The target is a globin domain-containing protein from Unionidae.

Target sequence: MGCTGSKSVVISPGKQLYLYLSDEETKLVQESWEVLNDDLEEVGFLVFQRLLCMHEEVKKLFHIFLTQESSGEYVIDEGKLRTHARIVMEALGAAVECLDDSDQLTFILISAGQRHANYDVQSNMVQYMWPAVEGALADKLGDGLTNELKRVWGHVFDYIASKFAEGILASKKDTINTR

Starting minibinder: DAEERYEEAIEEFEELVRMKKEVARRIKSSSSEEEKEVYKALRKRIIEQIFAIVFDLFIIIAPDQ

Predicted starting complex, target first:
């Protein structure tokens, strides 16, 4: 049974390596995504609460969501967080829709990384998302979140993180080289 | 005014998401390979526009350097 479900290809000259999922693995990811997609605003809110709980340093990326309490301390406005979280989850959903078109997916992810390079976003922040999304999948699927499904989603997030990081590094390399 | 730009971008984003979902339904229901390819090309452009809006939204909300 092994992990031979993902195809490997010999690297062609001038081409990047691609993440290859079998048709069945792609279907597993896309079908489980549709379960989250039924209630995406609430799911997104819970995903981001988990993310911010596990990694408080991410809060600095959300300055316009800050509301000052009577104590003088700033906290994140929950309504604005819900809206933003849904937007990010819709973007993740769009990426999941592209799993059968690796060239488009790669282009989108590298571009996203390039645009985030100026905002102190680290490549590991995409990796922070997976445990939070896994939690939402566990809530919605229960026993349906099998070890195989976790493995396939993990590969998807590894790929997303890799290409996002590639975009960040490409932007920083261009800045250095263009002195 | 950054909040106003954010709200305007959200409205455009929501329209793109509705269009994406409709195009996805059309791809699934189409019996014509030529029609599917037209909708797939449209889906690709919509997804690129969605990511362009997401990036603009992120620039609006990100901390200044």
């Amino acid at each position: 049974m092994g992990c031979t479900g993902s195809k490997s290809v010999v690297i062609s000259p001038g081409k990047q390596l691609y993440l290859y999922l079998s048709d069945e693995e792609t279907k597993l990811v896309q079908e489980s995504w549709e379960v989250l997609n039924d209630d995406l605003e609430e799911v997104g809110f819970l995903v981001f609460q988990r993310l911010l709980c596990m990694h408080e340093e991410v809060k600095k990326l959300f300055h316009i969501f800050l509301t000052q309490e009577s104590s003088g301390e700033y906290v994140i406005d929950e309504g604005k967080l819900r809206t933003h979280a849904r937007i990010v989850m819709e973007a993740l959903g769009a990426a999941v829709e592209c799993l059968d078109d690796s060239d488009q997916l790669t282009f989108i992810l590298i571009s996203a990384g390039q645009r985030h390079a100026n905002y102190d976003v680290q490549s590991n922040m995409v990796q922070y998302m997976w445990p939070a999304v896994e939690g939402a999948l566990a809530d919605k699927l229960g026993d349906g979140l099998t070890n195989e499904l976790k493995r396939v989603w993990g590969h998807v997030f590894d790929y997303i993180a890799s290409k996002f990081a590639e975009g960040i590094l490409a932007s920083k390399k261009d800045t250095i080289n263009t002195r | 005014d950054a909040e106003e730009r954010y709200e305007e971008a959200i409205e455009e984003f929501e329209e793109l998401v509705r269009m994406k979902k409709e195009v996805a339904r059309r791809i699934k229901s189409s019996s014509s390979e030529e029609e599917k390819e037209v909708y797939k090309a449209l889906r690709k452009r919509i997804i690129e526009q969605i990511f362009a809006i997401v990036f603009d939204l992120f620039i609006i909300i990100a901390p200044d350097q």

All structures and binding effects described here, however plausible, are computed predictions and have not been measured.

## Variant 1: I59E/I61A

The double substitution I59E/I61A, in the binder's second helix, gives a better predicted binder. Glu59 packs against target Tyr119, as isoleucine did. Ala61 gives up contact with target Phe62 and His84 but keeps Ile64 and Phe65, and its backbone now hydrogen-bonds to the backbones of target His63 and Ile64. A smaller side chain may let the main chains approach, although neither change is tested alone. This variant becomes the parent sequence.

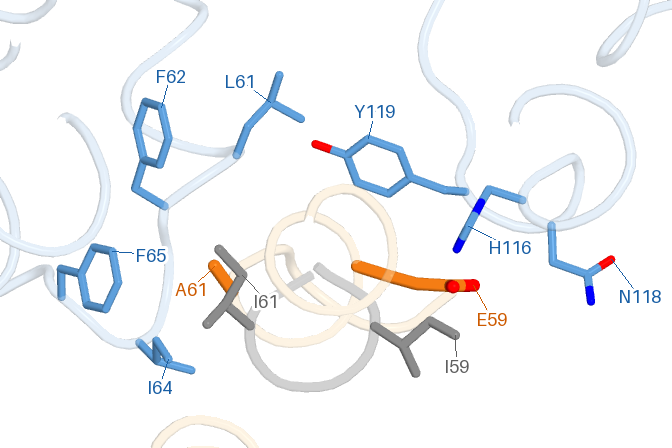
I59E and I61A near target Ile64, Phe65 and Tyr119, with old side chains gray, new ones orange and target residues blue. Throughout, dashed lines are the polar contacts of just the one model drawn; the text counts only contacts that most of the models share.

## Variant 2: A2V/R43I

A2V/R43I is predicted to be harmful. Position 2, in the first helix, only grazes target Ile64 with either side chain. In the second helix, uncharged Ile43 cannot replace arginine's salt bridge to target Asp100. Binder Ala61 also loses its backbone pairing, so the cost may be spread across the interface.

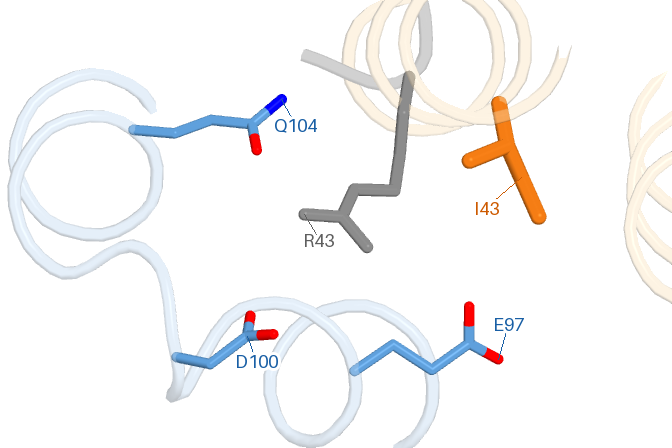
R43I beside target Glu97, Asp100 and Gln104.

## Variant 3: E59W/A61H

With E59W/A61H, the design is a much poorer predicted binder. Trp59 packs on target His116 and Ala117 instead of Tyr119. His61 still touches target Ile64 but loses Phe65 and the backbone hydrogen bonds. The end of this helix may have too little room for one or both rings.

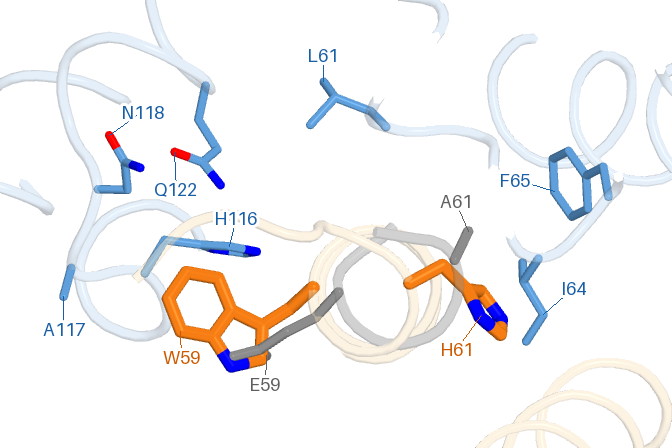
E59W and A61H near target Ile64, Phe65, His116 and Ala117.

## Variant 4: E3F/V17A

The first-helix pair E3F/V17A is predicted to be damaging. Phe3 trades a salt bridge with target Lys80 for packing against that lysine and Phe65, while position 17 remains in marginal contact with target Glu90. The added packing apparently fails to repay the lost charge pair and the disturbed backbone pairing at binder Ala61.

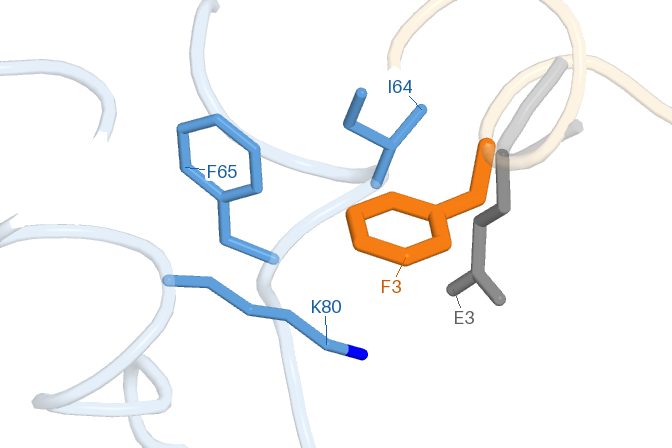
E3F with target Ile64, Phe65 and Lys80.

## Variant 5: V54S/I60R

V54S/I60R, in the second helix, is predicted to be very harmful. Val54 packs on target Ala91, whereas the small, polar serine only brushes Ala91 and Ile87. Arg60 loses isoleucine's faint contact with target Ile64. Poorer coverage of a nonpolar patch is a likely cause, but the two effects cannot be separated.

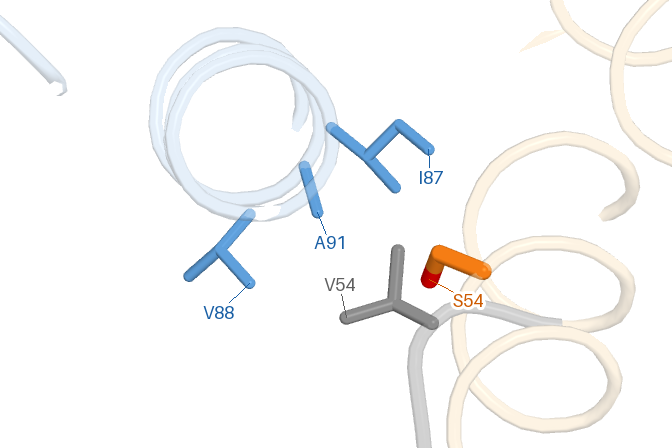
V54S opposite target Ile87, Val88 and Ala91.

## Variant 6: F13N/A52I

Combining F13N and A52I yields a poorer predicted binder. In the first helix, Phe13 spans target Ile87 and Glu90, but asparagine reaches only Ile87. In the second, Ile52 still packs on target Arg115 but lacks the backbone hydrogen bond that alanine made to it. Either loss could contribute.

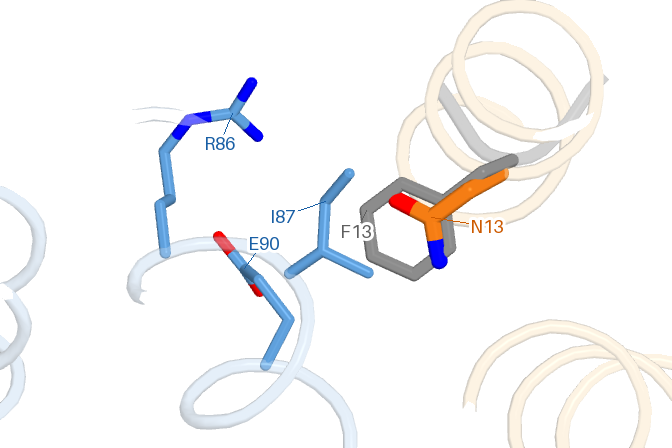
F13N near target Arg86, Ile87 and Glu90.

## Variant 7: F13E

On its own, F13E is predicted to be harmful. Glutamate keeps contact with target Ile87 and forms a salt bridge to Arg86, but no longer packs on Glu90. Placing a negative charge near that acidic residue and the nonpolar Ile87 may cost more than the bridge returns.

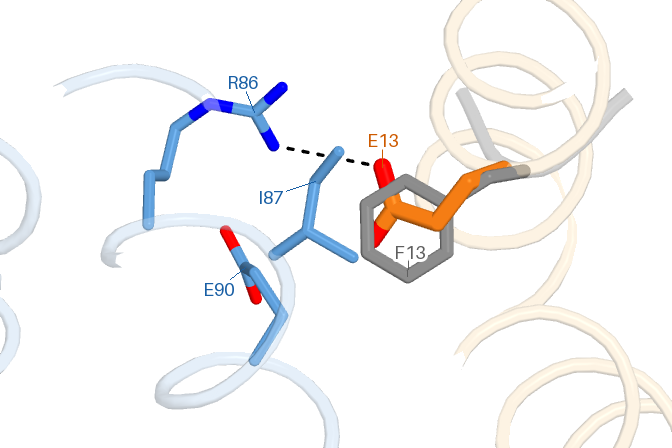
F13E with target Arg86, Ile87 and Glu90.

## Variant 8: I47M

The conservative substitution I47M is predicted to be damaging. From the second helix, Ile47 packs against target Ala94, Cys98 and Ile108. Methionine keeps Ala94 but exchanges the others for Glu97. The compact, branched side chain seems to fit this nonpolar surface better than a long, flexible one.

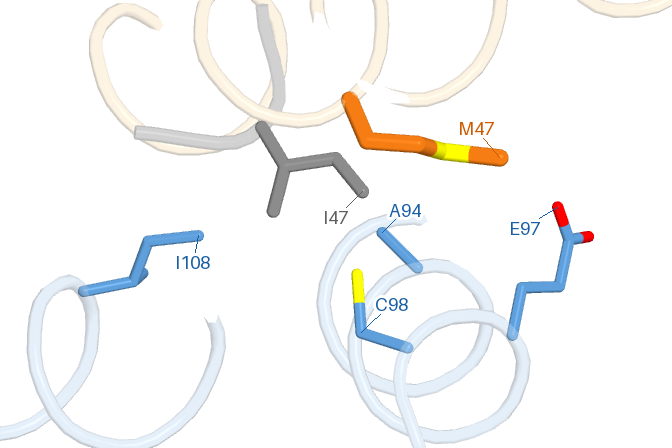
I47M among target Ala94, Glu97, Cys98 and Ile108.

## Variant 9: A24P/L57S

A24P/L57S makes a far poorer predicted binder. Position 24 has no lasting target contact before or after, but proline lacks the amide hydrogen needed within a helix and could distort the first one. In the second helix, Ser57 merely skims target His84 and Ile87, where leucine packed on Ile87. Both changes are plausible liabilities.

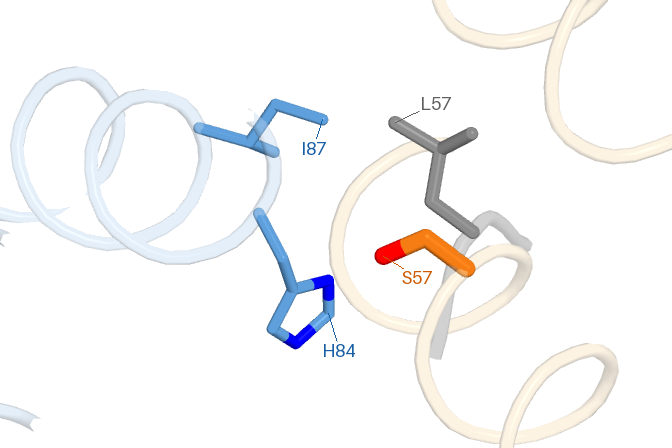
L57S beside target His84 and Ile87.

## Variant 10: D64P

D64P is predicted to be advantageous. In the binder's C-terminal loop, Asp64 has no persistent partner, and proline only grazes target Asn118. So small a contact explains little; proline may instead stiffen the tail, or removing the charge may help. The substitution joins the parent sequence.

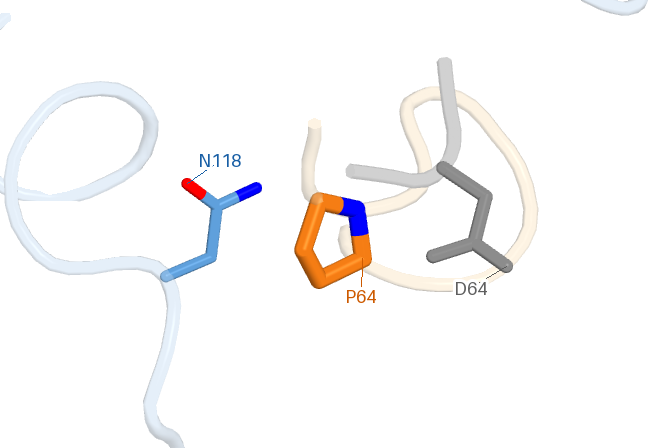
D64P near target Asn118.

## Variant 11: A62M

In the same loop, A62M is predicted to be harmful. Both alanine and methionine pack on target Leu61, but neighboring binder Ala61 now loses its backbone hydrogen bonds to target His63 and Ile64. The extra bulk may push the main chains out of register.

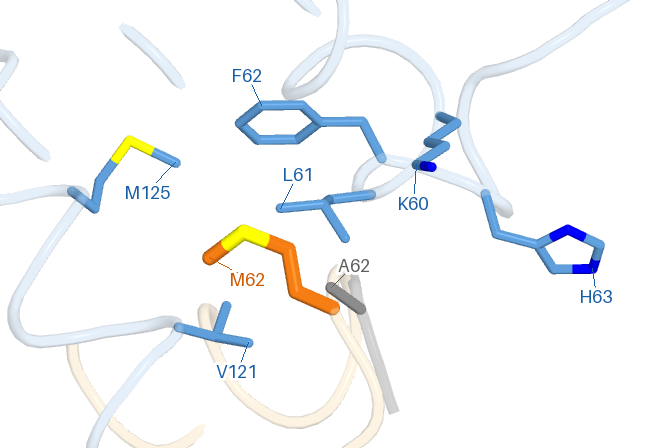
A62M near target Lys60, Leu61, Phe62 and His63.

## Variant 12: F58H/E59S

The second-helix variant F58H/E59S is a poorer predicted binder. Phe58 packs on target His84 and Val88; histidine adds a hydrogen bond to His84 but loses Val88. Ser59 hardly reaches target His116, against which glutamate packs in the current parent sequence. The new hydrogen bond apparently does not offset the reduced packing.

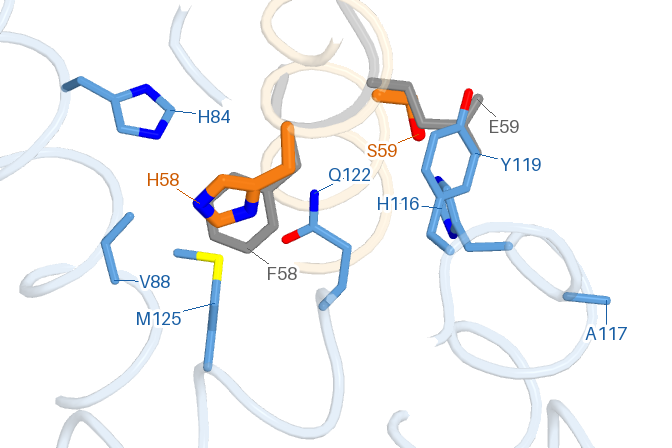
F58H and E59S near target His84, Val88 and His116.

## Variant 13: L57Q

The single substitution L57Q is predicted to be severely damaging. Glutamine abandons leucine's contact with target Ile87, and the whole binder shifts. Binder Ile10 also leaves Ile87, while Phe58 leaves target His84 and Val88. These wider losses suggest that Leu57 is a hydrophobic anchor that holds both helices in position.

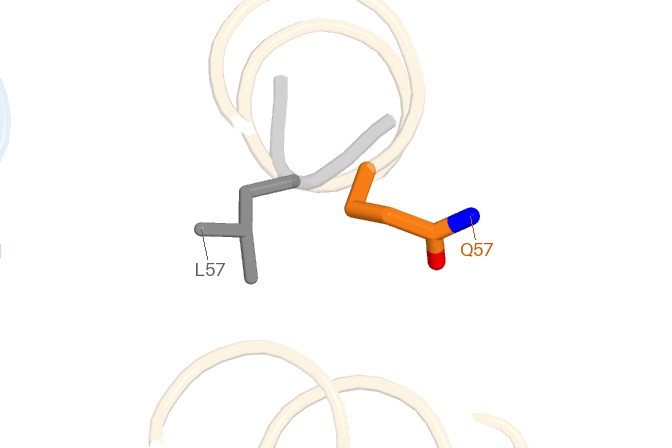
L57Q, with the old binder laid onto the new pose and no target residue close enough to draw.

## Variant 14: F13N/F51I

Together, F13N and F51I are predicted to be tolerated, with essentially no change. Asn13 again keeps target Ile87 and loses Glu90. In the second helix, Ile51 retains target Ala95 and Ile108 but releases Ala91 and Ala94, while binder Ile50 takes up contact with Ala91. The substitutions may each be neutral or may cancel. The parent sequence is kept.

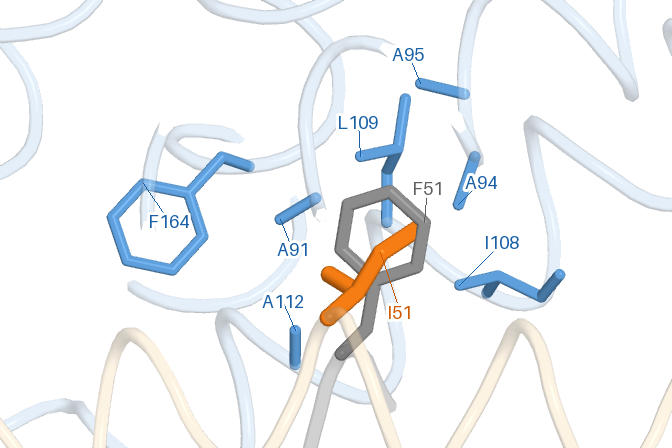
F51I facing target Ala91, Ala94, Ala95 and Ile108.

## Variant 15: L57H

L57H gives a poorer predicted binder. Like glutamine, histidine fails to hold target Ile87. The first helix suffers too, as binder Glu3 loses target Lys80 and binder Tyr6 loses target Ile64 and Phe65. Every polar replacement tried here weakens the Ile87 contact, consistent with a need for a nonpolar side chain.

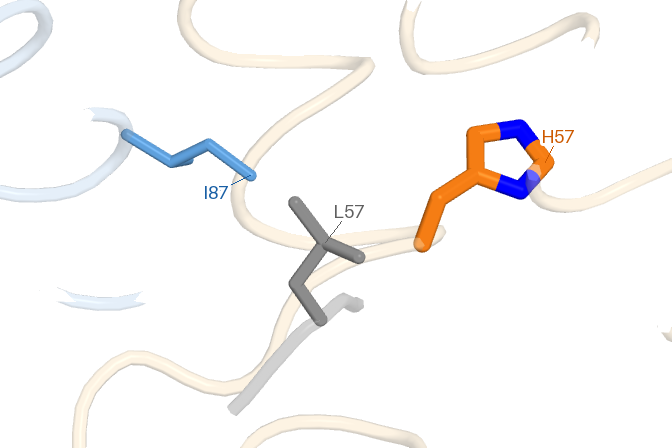
L57H next to target Ile87.

## Variant 16: F51I/F58N

F51I/F58N is predicted to be helpful. Ile51 keeps target Ala94, Ala95 and Ile108, ceding Ala91 to binder Ile50. Asn58 replaces phenylalanine's packing on target His84 and Val88 with hydrogen bonds to His84 and Gln122. Binder Val54 now covers Val88, and the backbone of binder Phe55 bonds to Gln122.

Unlike the earlier His58, asparagine thus links both polar partners while a neighbor takes over the nonpolar contact. This may explain the gain, though neither substitution is isolated. Both enter the parent sequence.

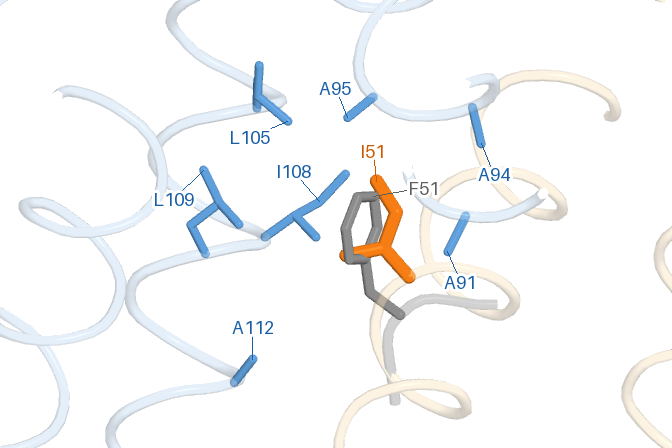
F51I with target Ala91, Ala94, Ala95 and Ile108.

## Variant 17: E59F

E59F produces a much poorer predicted binder. Phenylalanine packs on target His116 and Tyr119, as glutamate does, but cannot reproduce its hydrogen bond to His116. Binder Phe55 also rearranges and loses target Gln122. Together with the tryptophan and serine variants, this suggests that position 59 suits a long, flexible hydrogen-bond acceptor.

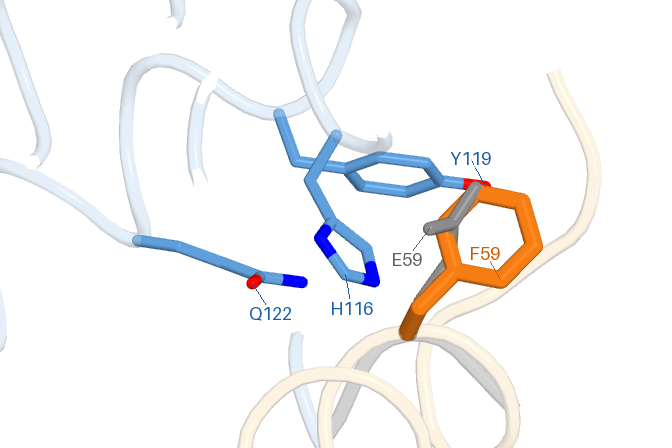
E59F near target His116, Tyr119 and Gln122.

## What the target favors

The best design is variant 16, which carries F51I/F58N/I59E/I61A/D64P. It is a far better predicted binder than the starting design, and its interface is modelled with confidence.

Final sequence: DAEERYEEAIEEFEELVRMKKEVARRIKSSSSEEEKEVYKALRKRIIEQIIAIVFDLNEIAAPPQ

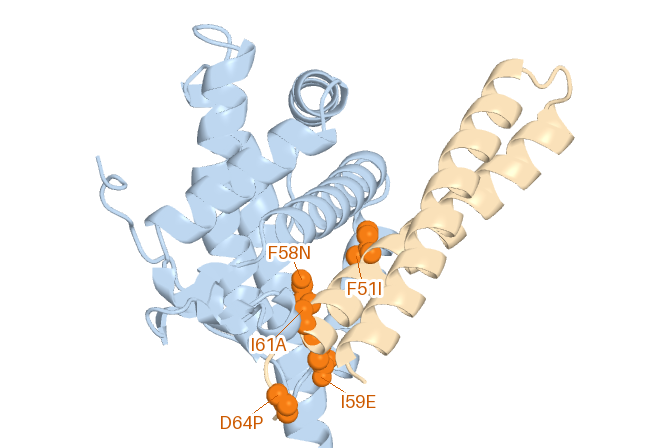
The final complex, with the target pale blue, the binder pale orange and the changed side chains as orange spheres.

The predictions favor a nonpolar center over target Ile87, Val88, Ala91, Ala94, Ala95 and Ile108. The binder covers it with aliphatic side chains at positions 10, 47, 50, 51, 54 and 57, supported by Phe13. Leu57 and Ile47 have the clearest evidence from single substitutions. Binder Tyr6 extends the packing to target Ile64 and Phe65, and Phe55 extends it to target Ala112 and Phe164.

Around this center, the models favor matched polar groups: binder Asn58 for target His84 and Gln122, and binder Glu59 for target His116. Binder Glu3, Glu14, Lys20, Lys44 and Asp56 form salt bridges with target Lys80, Arg86, Glu97, Asp101 and Arg115, respectively. Near the binder's C-terminus, alanines at 61 and 62 appear to permit backbone pairing with target His63 and Ile64, and proline is preferred to aspartate at 64.

The predictions argue against polar residues at binder position 57, glutamate at 13, methionine at 47 or 62 and aromatic rings at 59. Less certainly, because these changes came in pairs, they also disfavor serine at 54, histidine at 61, proline at 24 and loss of the charges at 3 and 43.